# Shaping an antibody around an arginine on exodeoxyribonuclease 7

An arginine juts from a helix in the small subunit of Porphyromonas exodeoxyribonuclease 7, with a second arginine next door and acidic side chains a turn or two away. This mixed patch of charge was part of the site for an antibody Fv, which a script altered with one or two mutations at a time. Nothing was measured in a lab: structures and outcomes alike were computed.

Target sequence: MATKNKTDNISKLSYDEALQEAEDILRRLENEKLPIDQVIAQSRRVASLIKHCKVKITEVSKEVDDILDDLQDDEDIRP

Starting antibody: VH: EVQLVESGGGLVQPGGSLRLSCAASGFTSNYQGMHWVRQAPGKGLEWVAGIILSSGSTYYADSVKGRFTISADTSKNTAYLQMNSLRAEDTAVYYCAREGPGEIYSFAYWGQGTLVTVSS VL: DIQMTQSPSSLSASVGDRVTITCRASQFDETALTAWYQQKPGKAPKLLIYGASNLQSGVPSRFSGSGSGTDFTLTISSLQPEDFATYYCQQSDFSSSTFGQGTKVEIK

The predicted pose of the binder on its target:
């Protein structure tokens, strides 16, 4: 019997979607009792969502750096 | 006591719209999901949509994406399902369901259902 | 999309029989949990088993669930008259839920 893993749709999530899901999972881990195997599995998913958020932050940081480079062209006027 | 009560079902023509409501009472936290599950006459159960009450995060079955919108007003303890561009295959009893604490992803509480009929 | 296939689609049994219903997920999802529901005509479903094997409060101990990965089983150890109903498995993760097509248990 062939089985397939359902693990790889995180790449389609935006930063906000991934962060919100991670926060929702964490709140449930804090406030509810789950079986230990589910605590592990849910924690692993949170780690993957946070890793995805770091990728998105890197993209935003590049955009911010480009903006700051444009502002550095104007910084000749500072006292 | 815990209760879920659906309303808003009725007869509507294809292409029409309806808004379902699910009034909830007796719940002590809002970290659990609320869901809509439908059952066409003589058929099995089909999950339609879910919402996490505390954050407003929403999720949809592929069969309804783009046509249905789930929402909630936590101040009224009410979830809604806005159904647009209705089709004959949307004809079903629509149940409101809610996860319980510790029964994650399992629907511990169910309403009585409200019938939606989509017919010319 | 995860698909859940129940077996059998229907069965006939007598009071006192041991009944086994199986459910297979088309994909493994480590974050998903399996539940079992009972539904009688004209009524909303009732949760029996959550997390594959945990008995919901108020459900008789003759009901049990087992399984992991993609293969799950609901067992009724000694069928009672009130157990004639349709049974559904469900697998859910954080973003989606899928029900099996149902198994109707009828009196022989």
């Amino acid at each position: 019997m062939a089985t397939k893993n359902k693990t790889d749709n995180i790449s389609k999530l935006s930063y906000d979607e991934a962060l919100q899901e991670a926060e929702d999972i964490l709140r449930r881990l804090e406030n509810e009792k789950l079986p230990i195997d589910q605590v592990i599995a849910q924690s692993r998913r949170v780690a993957s969502l946070i890793k995805h958020c770091k990728v998105k932050i890197t993209e935003v940081s590049k955009e911010v750096d480009d903006i700051l480079d444009d502002l550095q062209d104007d910084e000749d006027i500072r006292p | 006591e815990v209760q879920l009560v659906e309303s808003g079902g009725g007869l509507v023509q294809p292409g029409g719209s309806l808004r379902l409501s699910c009034a909830a009472s007796g719940f002590t936290s809002n970290y659990q999901g609320m869901h809509w599950v439908r059952q066409a006459p003589g058929k099995g159960l089909e999950w339609v949509a879910g919402i996490i009450l505390s954050s407003g995060s929403t999720y949809y079955a592929d069969s309804v994406k783009g046509r249905f919108t789930i929402s909630a007003d936590t101040s009224k303890n009410t979830a809604y399902l806005q159904m647009n561009s209705l089709r004959a295959e949307d004809t079903a009893v629509y149940y409101c369901a809610r996860e319980g604490p510790g029964e994650i992803y399992s629907f511990a509480y169910w309403g009585q259902g409200t019938l939606v009929t989509v017919s010319s | 999309d995860i698909q859940m296939t129940q077996s059998p689609s229907s069965l006939s049994a007598s009071v006192g029989d041991r009944v086994t219903i199986t459910c297979r997920a088309s994909q493994f999802d480590e974050t998903a949990l399996t539940a079992w529901y009972q539904q009688k005509p004209g009524k909303a479903p009732k949760l029996l088993i959550y997390g594959a094997s945990n008995l919901q409060s108020g459900v008789p101990s003759r009901f049990s669930g087992s399984g992991s990965g993609t293969d799950f089983t609901l067992t009724i150890s000694s069928l009672q008259p009130e157990d004639f109903a349709t049974y559904y498995c469900q697998q859910s993760d954080f973003s989606s839920s899928t029900f099996g097509q149902g198994t109707k248990v009828e009196i022989k």

Heavy and light chain residues carry the prefixes H: and L:, and target residues have none. Numbering runs sequentially along each chain. Each variant was built on the current lead, initially the starting antibody, and compared with it.

## H:E99->Q

H:E99->Q rendered the antibody less potent at binding, according to the prediction. In CDR-H3, H:E99 had formed a salt bridge with the target's R28. Glutamine has nearly the same shape but no charge, and the variant could not be placed on the target with confidence. The charge pairing probably helped anchor the loop, and the glutamate stayed.

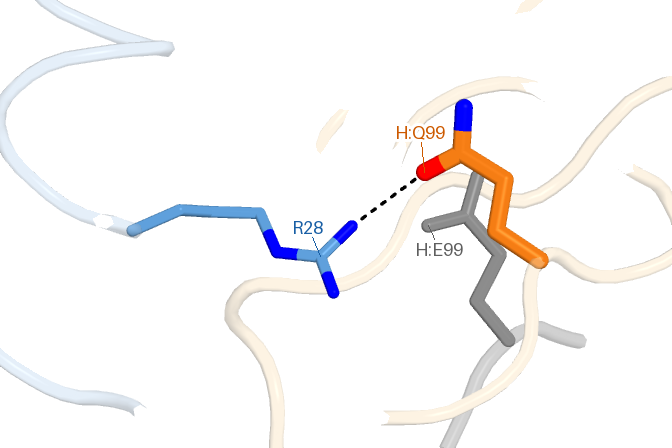
H:E99->Q beside R28, with the old side chain in gray, the new one in orange and the target in blue. Dashes in these pictures mark polar contacts in a single prediction; the text goes by what most predictions agree on, which may be fewer bonds.

## H:S55->D and L:L33->T

This variant was predicted to bind far less tightly than the current lead. H:S55 in CDR-H2 had hydrogen bonded to D24, while L:L33 in CDR-L1 had rested against Q38. No reliable binding geometry emerged. An aspartate facing D24 could be repelled, and threonine might be too short to reach Q38, but the blame could not be divided. Both mutations were dropped.

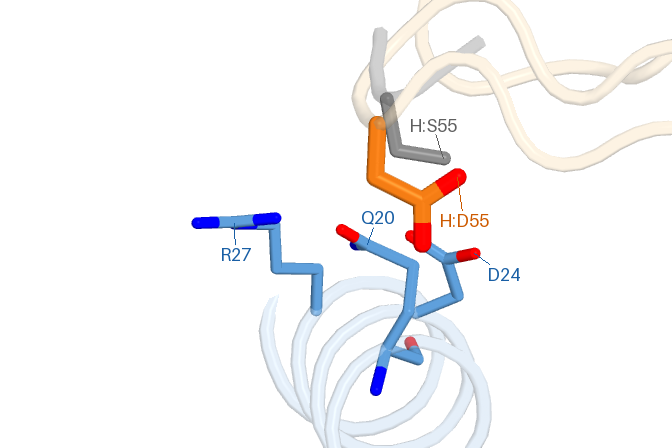
H:S55->D near Q20, D24 and R27, with the variant laid onto the earlier design's pose.

## L:D93->S

L:D93->S left the antibody an equally good binder in the model. The CDR-L3 aspartate had made a salt bridge with K6, which serine only grazed. Elsewhere, H:Y105 gained a hydrogen bond to Q38 and H:Y59 met D24, while H:Y31 slipped off R27. Either this salt bridge contributed little or the rearrangement made up for it. The lead was unchanged.

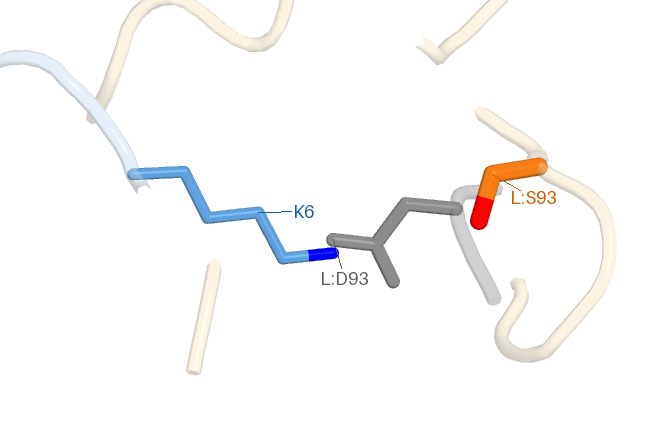
L:D93->S next to the target's K6.

## H:S57->N

H:S57->N made the antibody neither more nor less potent in the prediction. Asparagine kept the serine's hydrogen bond to D24 and also lay against Q20 and D24. Its CDR-H2 neighbors H:T58 and H:Y59 reached Q20 too, but L:Q27 and L:F28 lost their hold on K4. Gains at one end of the site may have offset losses at the other, and the mutation was not adopted here.

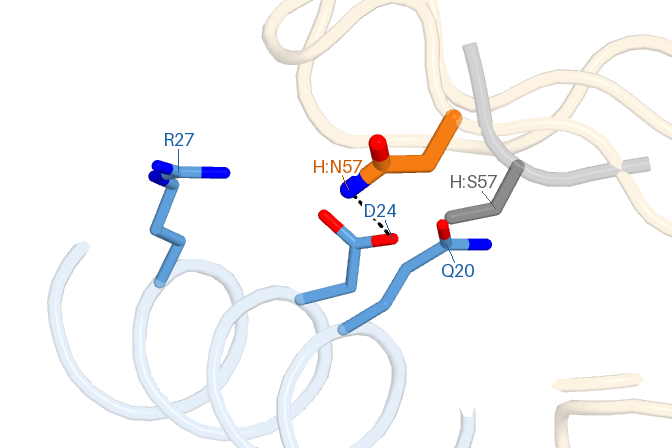
H:S57->N with Q20, D24 and R27.

## L:T31->D and L:F94->T

The predicted binding of this variant was far weaker than the current lead's. L:T31 had nestled against A41, Q42 and R45, with a backbone hydrogen bond to Q42. L:F94 in CDR-L3 had covered E21, D24 and I25. The model found no convincing complex. Although aspartate might seem a good partner for R45, a charge in such close quarters can be costly to strip of water. With two positions changed, the cause remained open, and neither mutation was kept.

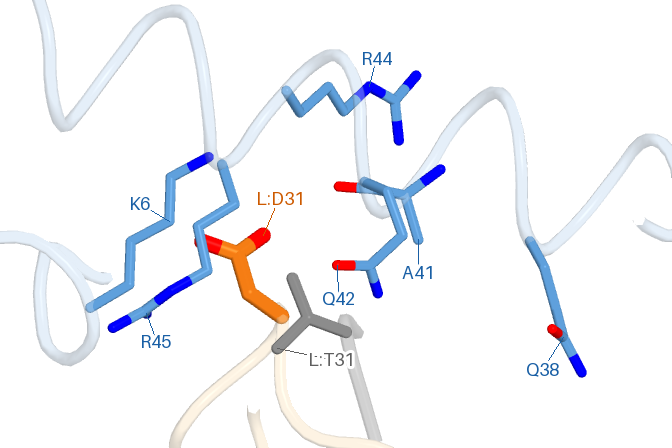
L:T31->D among K6, Q38, A41, Q42, R44 and R45.

## H:E99->P and H:G102->I

Together these left the antibody a far weaker predicted binder, with no dependable placement on the target. Proline removed the salt bridge to R28, as glutamine had earlier. H:G102 had made no steady contact, but glycine allows backbone turns that isoleucine resists. Lost charge and a distorted CDR-H3 were both plausible causes. The pair was discarded.

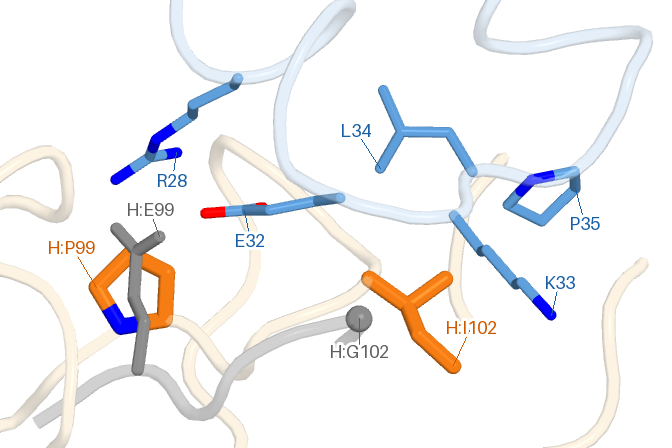
H:E99->P and H:G102->I near R28, E32, K33, L34 and P35.

## H:I52->L

H:I52->L rendered the antibody about as potent as before in the model. Isoleucine had just brushed D24, whereas leucine settled against it, and H:I104 picked up contact with E32. Hydrocarbon offers a carboxylate no hydrogen bond, which may be why the closer fit brought no clear benefit. Isoleucine stayed.

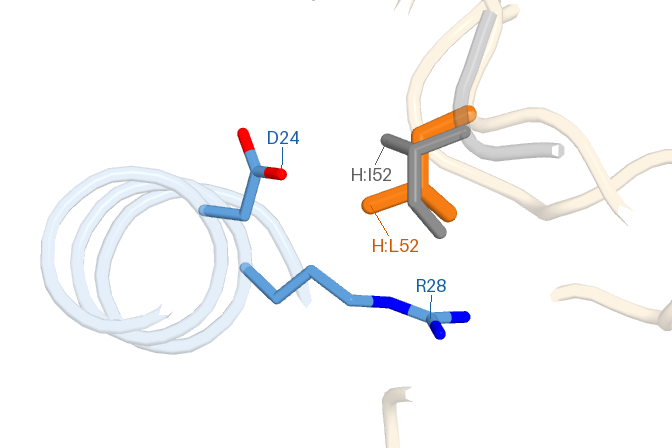
H:I52->L beside D24 and R28.

## L:F94->K

The L:F94->K variant was expected to bind less tightly than the current lead. Lysine might look like a match for E21 and D24, but the ring's contacts with them and with I25 gave way to an uncertain pose. A positive charge may have been unwelcome so close to the hydrophobic I25 and the nearby R28. The mutation was set aside.

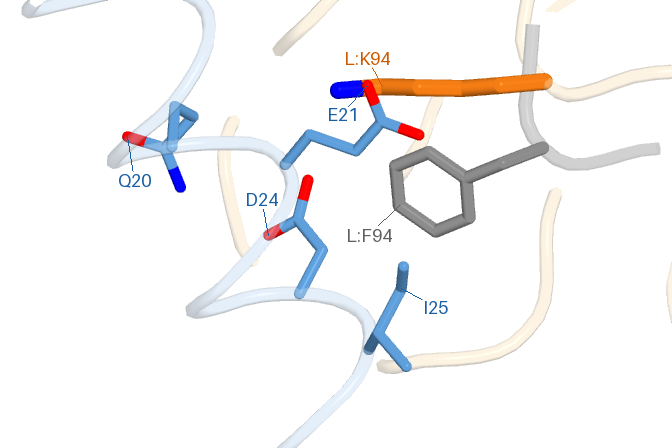
L:F94->K facing Q20, E21, D24 and I25.

## H:Y31->F

H:Y31->F left predicted binding about as good as it had been. In CDR-H1, phenylalanine leaned on R27 and N31 just as tyrosine had, suggesting that the hydroxyl added little. The lead stayed as it was.

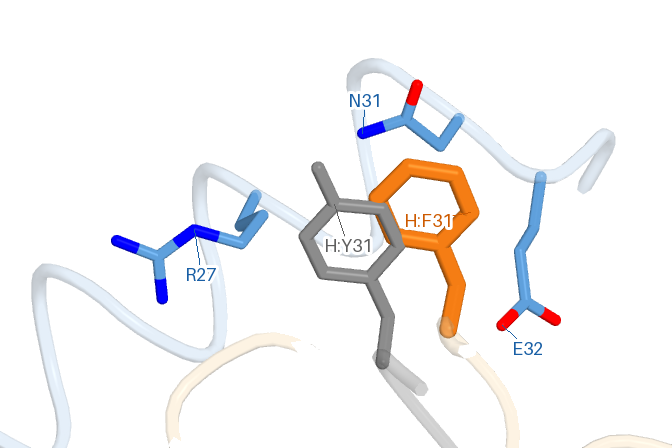
H:Y31->F with R27, N31 and E32.

## L:F28->Y

L:F28->Y made no clear difference to computed potency. Both residues hydrogen bonded to K4 and K6 from backbone to backbone, an arrangement that an extra hydroxyl on the ring would hardly be expected to disturb. Phenylalanine was retained.

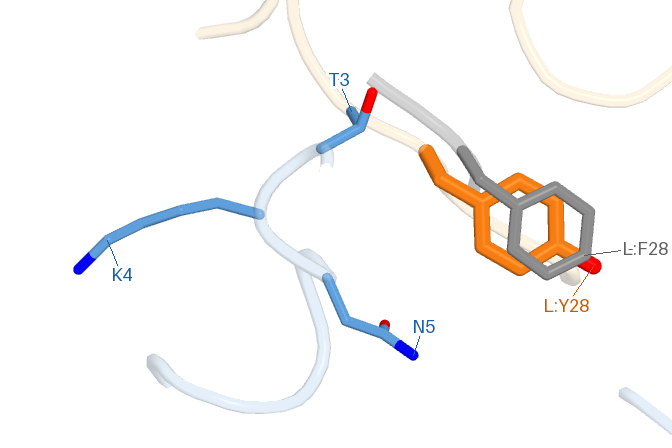
L:F28->Y alongside T3, K4 and N5.

## H:Y105->W

This variant was modelled as binding about as tightly as the current lead. The CDR-H3 tyrosine had hydrogen bonded to Q42, which tryptophan scarcely reached. Meanwhile, H:Y31 gained a backbone hydrogen bond to R28 and H:I104 met E32, perhaps compensating. The mutation was not carried forward.

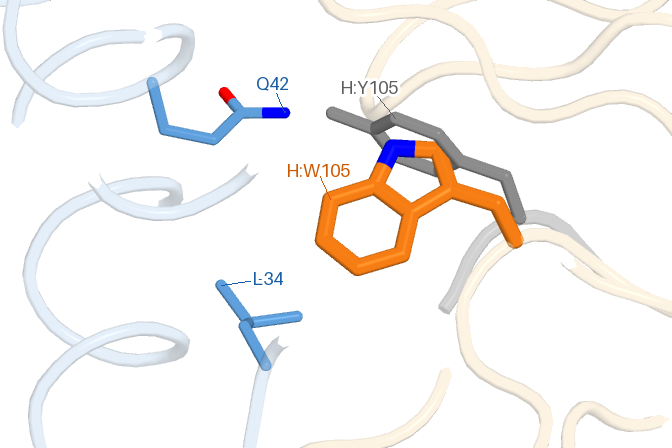
H:Y105->W near L34 and Q42.

## H:Y31->D

H:Y31->D left the antibody a stronger predicted binder. Where tyrosine had simply lain against R27 and N31, aspartate stayed against R27 and formed a salt bridge with it. H:Q32 and the backbone of H:G100 also engaged R28, although L:E30 lost its contacts with Q38, A41 and R44. Since phenylalanine had changed little here, a negative charge near the paired arginines was the likely advantage. This variant became the current lead.

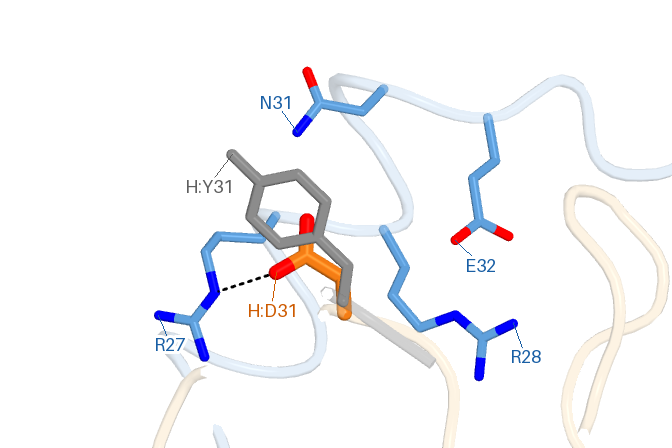
H:Y31->D with R27, R28, N31 and E32.

## H:S54->K

H:S54->K lowered the antibody's predicted potency. The CDR-H2 serine had hydrogen bonded to R27, and lysine instead pressed a like charge against it. The salt bridge from H:D31 disappeared, as did the contacts of H:Q32 with R28 and E32. L:E30 regained its partners, but this apparently could not make up for the disruption around R27. Serine stayed.

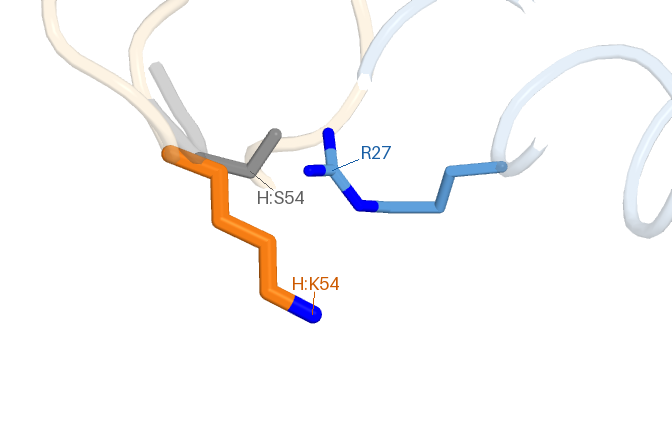
H:S54->K beside R27.

## L:F94->A

The L:F94->A variant was predicted to bind more tightly than the current lead. Alanine kept only the contact with I25, giving up E21 and D24. H:S57, H:T58 and H:Y59 all engaged Q20, while H:S55 left it and H:D31 lost its salt bridge to R27. Removing the ring may have let CDR-H2 settle differently on the helix. That suggested lysine's earlier trouble lay more in what it introduced than in the missing ring. Alanine was carried forward.

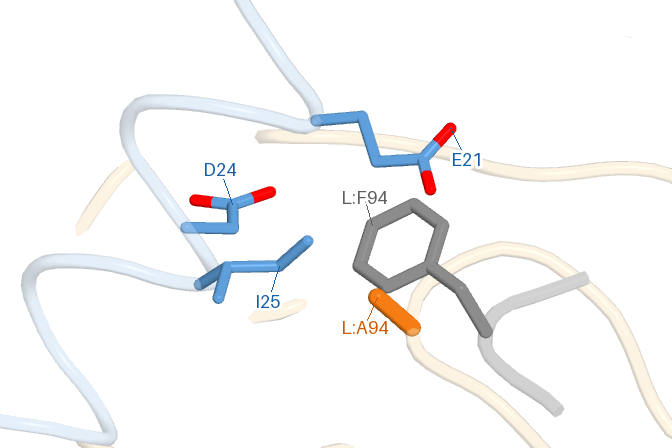
L:F94->A facing E21, D24 and I25.

## H:S57->N and L:A94->Q

This pair left the antibody a stronger binder again in the prediction. H:S57 had touched Q20 and hydrogen bonded to D24; asparagine kept both and added a hydrogen bond to E23. At L:94, glutamine stayed on I25, recovered E21 and D24, and hydrogen bonded to R28. H:Y59 also bonded to the backbone of Q20, and H:Y105 to Q42.

Neutral amides can both donate and accept hydrogen bonds, which plausibly suited this mix of acids and arginines. H:S57->N alone had made little difference in an earlier background, but glutamine was never tried alone, so neither could take sole credit. Both were kept.

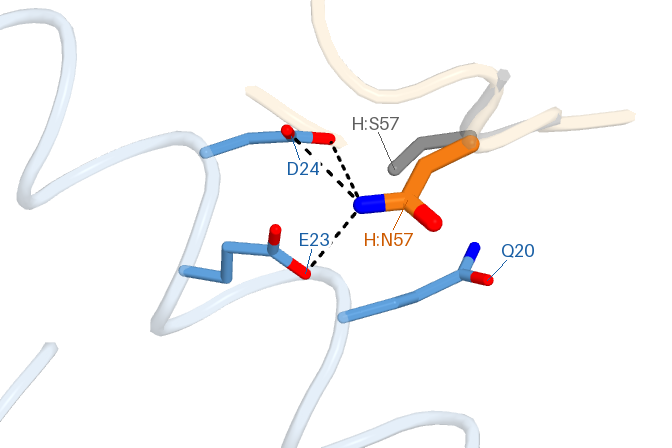
H:S57->N with Q20, E23 and D24.

## The resulting antibody

The best design carried H:Y31->D, H:S57->N and L:F94->Q, the last reached by way of alanine. It was predicted to bind far better than the starting antibody, though its modelled interface was only moderately confident.

Final antibody: VH: EVQLVESGGGLVQPGGSLRLSCAASGFTSNDQGMHWVRQAPGKGLEWVAGIILSSGNTYYADSVKGRFTISADTSKNTAYLQMNSLRAEDTAVYYCAREGPGEIYSFAYWGQGTLVTVSS VL: DIQMTQSPSSLSASVGDRVTITCRASQFDETALTAWYQQKPGKAPKLLIYGASNLQSGVPSRFSGSGSGTDFTLTISSLQPEDFATYYCQQSDQSSSTFGQGTKVEIK

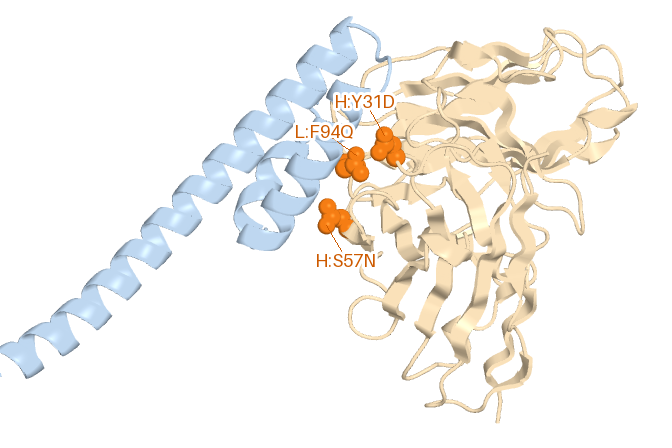
The whole final complex, with the target in pale blue, the antibody in pale orange and the side chains that differ from the start as orange spheres.

## What this target wants from a binder

The predictions favored acidic side chains near the paired arginines: glutamate at H:99 for R28, and aspartate at H:31 beside R27. In the final model H:D31 touched R27 and hydrogen bonded to N31, so its value may not have rested on a fixed salt bridge.

Along Q20 to I25, they favored neutral polar residues, with serine at H:55, asparagine or serine at H:57 and tyrosine at H:59. At L:94, alanine was preferred to phenylalanine, and glutamine paired with H:N57 did better still.

The rest of the interface lay on the L:F28 backbone at K4 and K6, L:D29 and L:D93 at K6, L:E30 at R44, L:T31 and L:L33 along Q38 to R45, H:I104 at L34, and H:Y105 at R28 and Q42. Several of these were never varied alone. Swapping similar hydrophobic or aromatic side chains at H:52, H:105 and L:28 gained nothing clear.

The predictions argued against lysine at H:54 or L:94 and against removing the charge at H:99. Aspartate at H:55 or L:31, threonine at L:33 or L:94, and proline or isoleucine at H:99 and H:102 respectively also deserve caution, though each fared poorly only as half of a pair.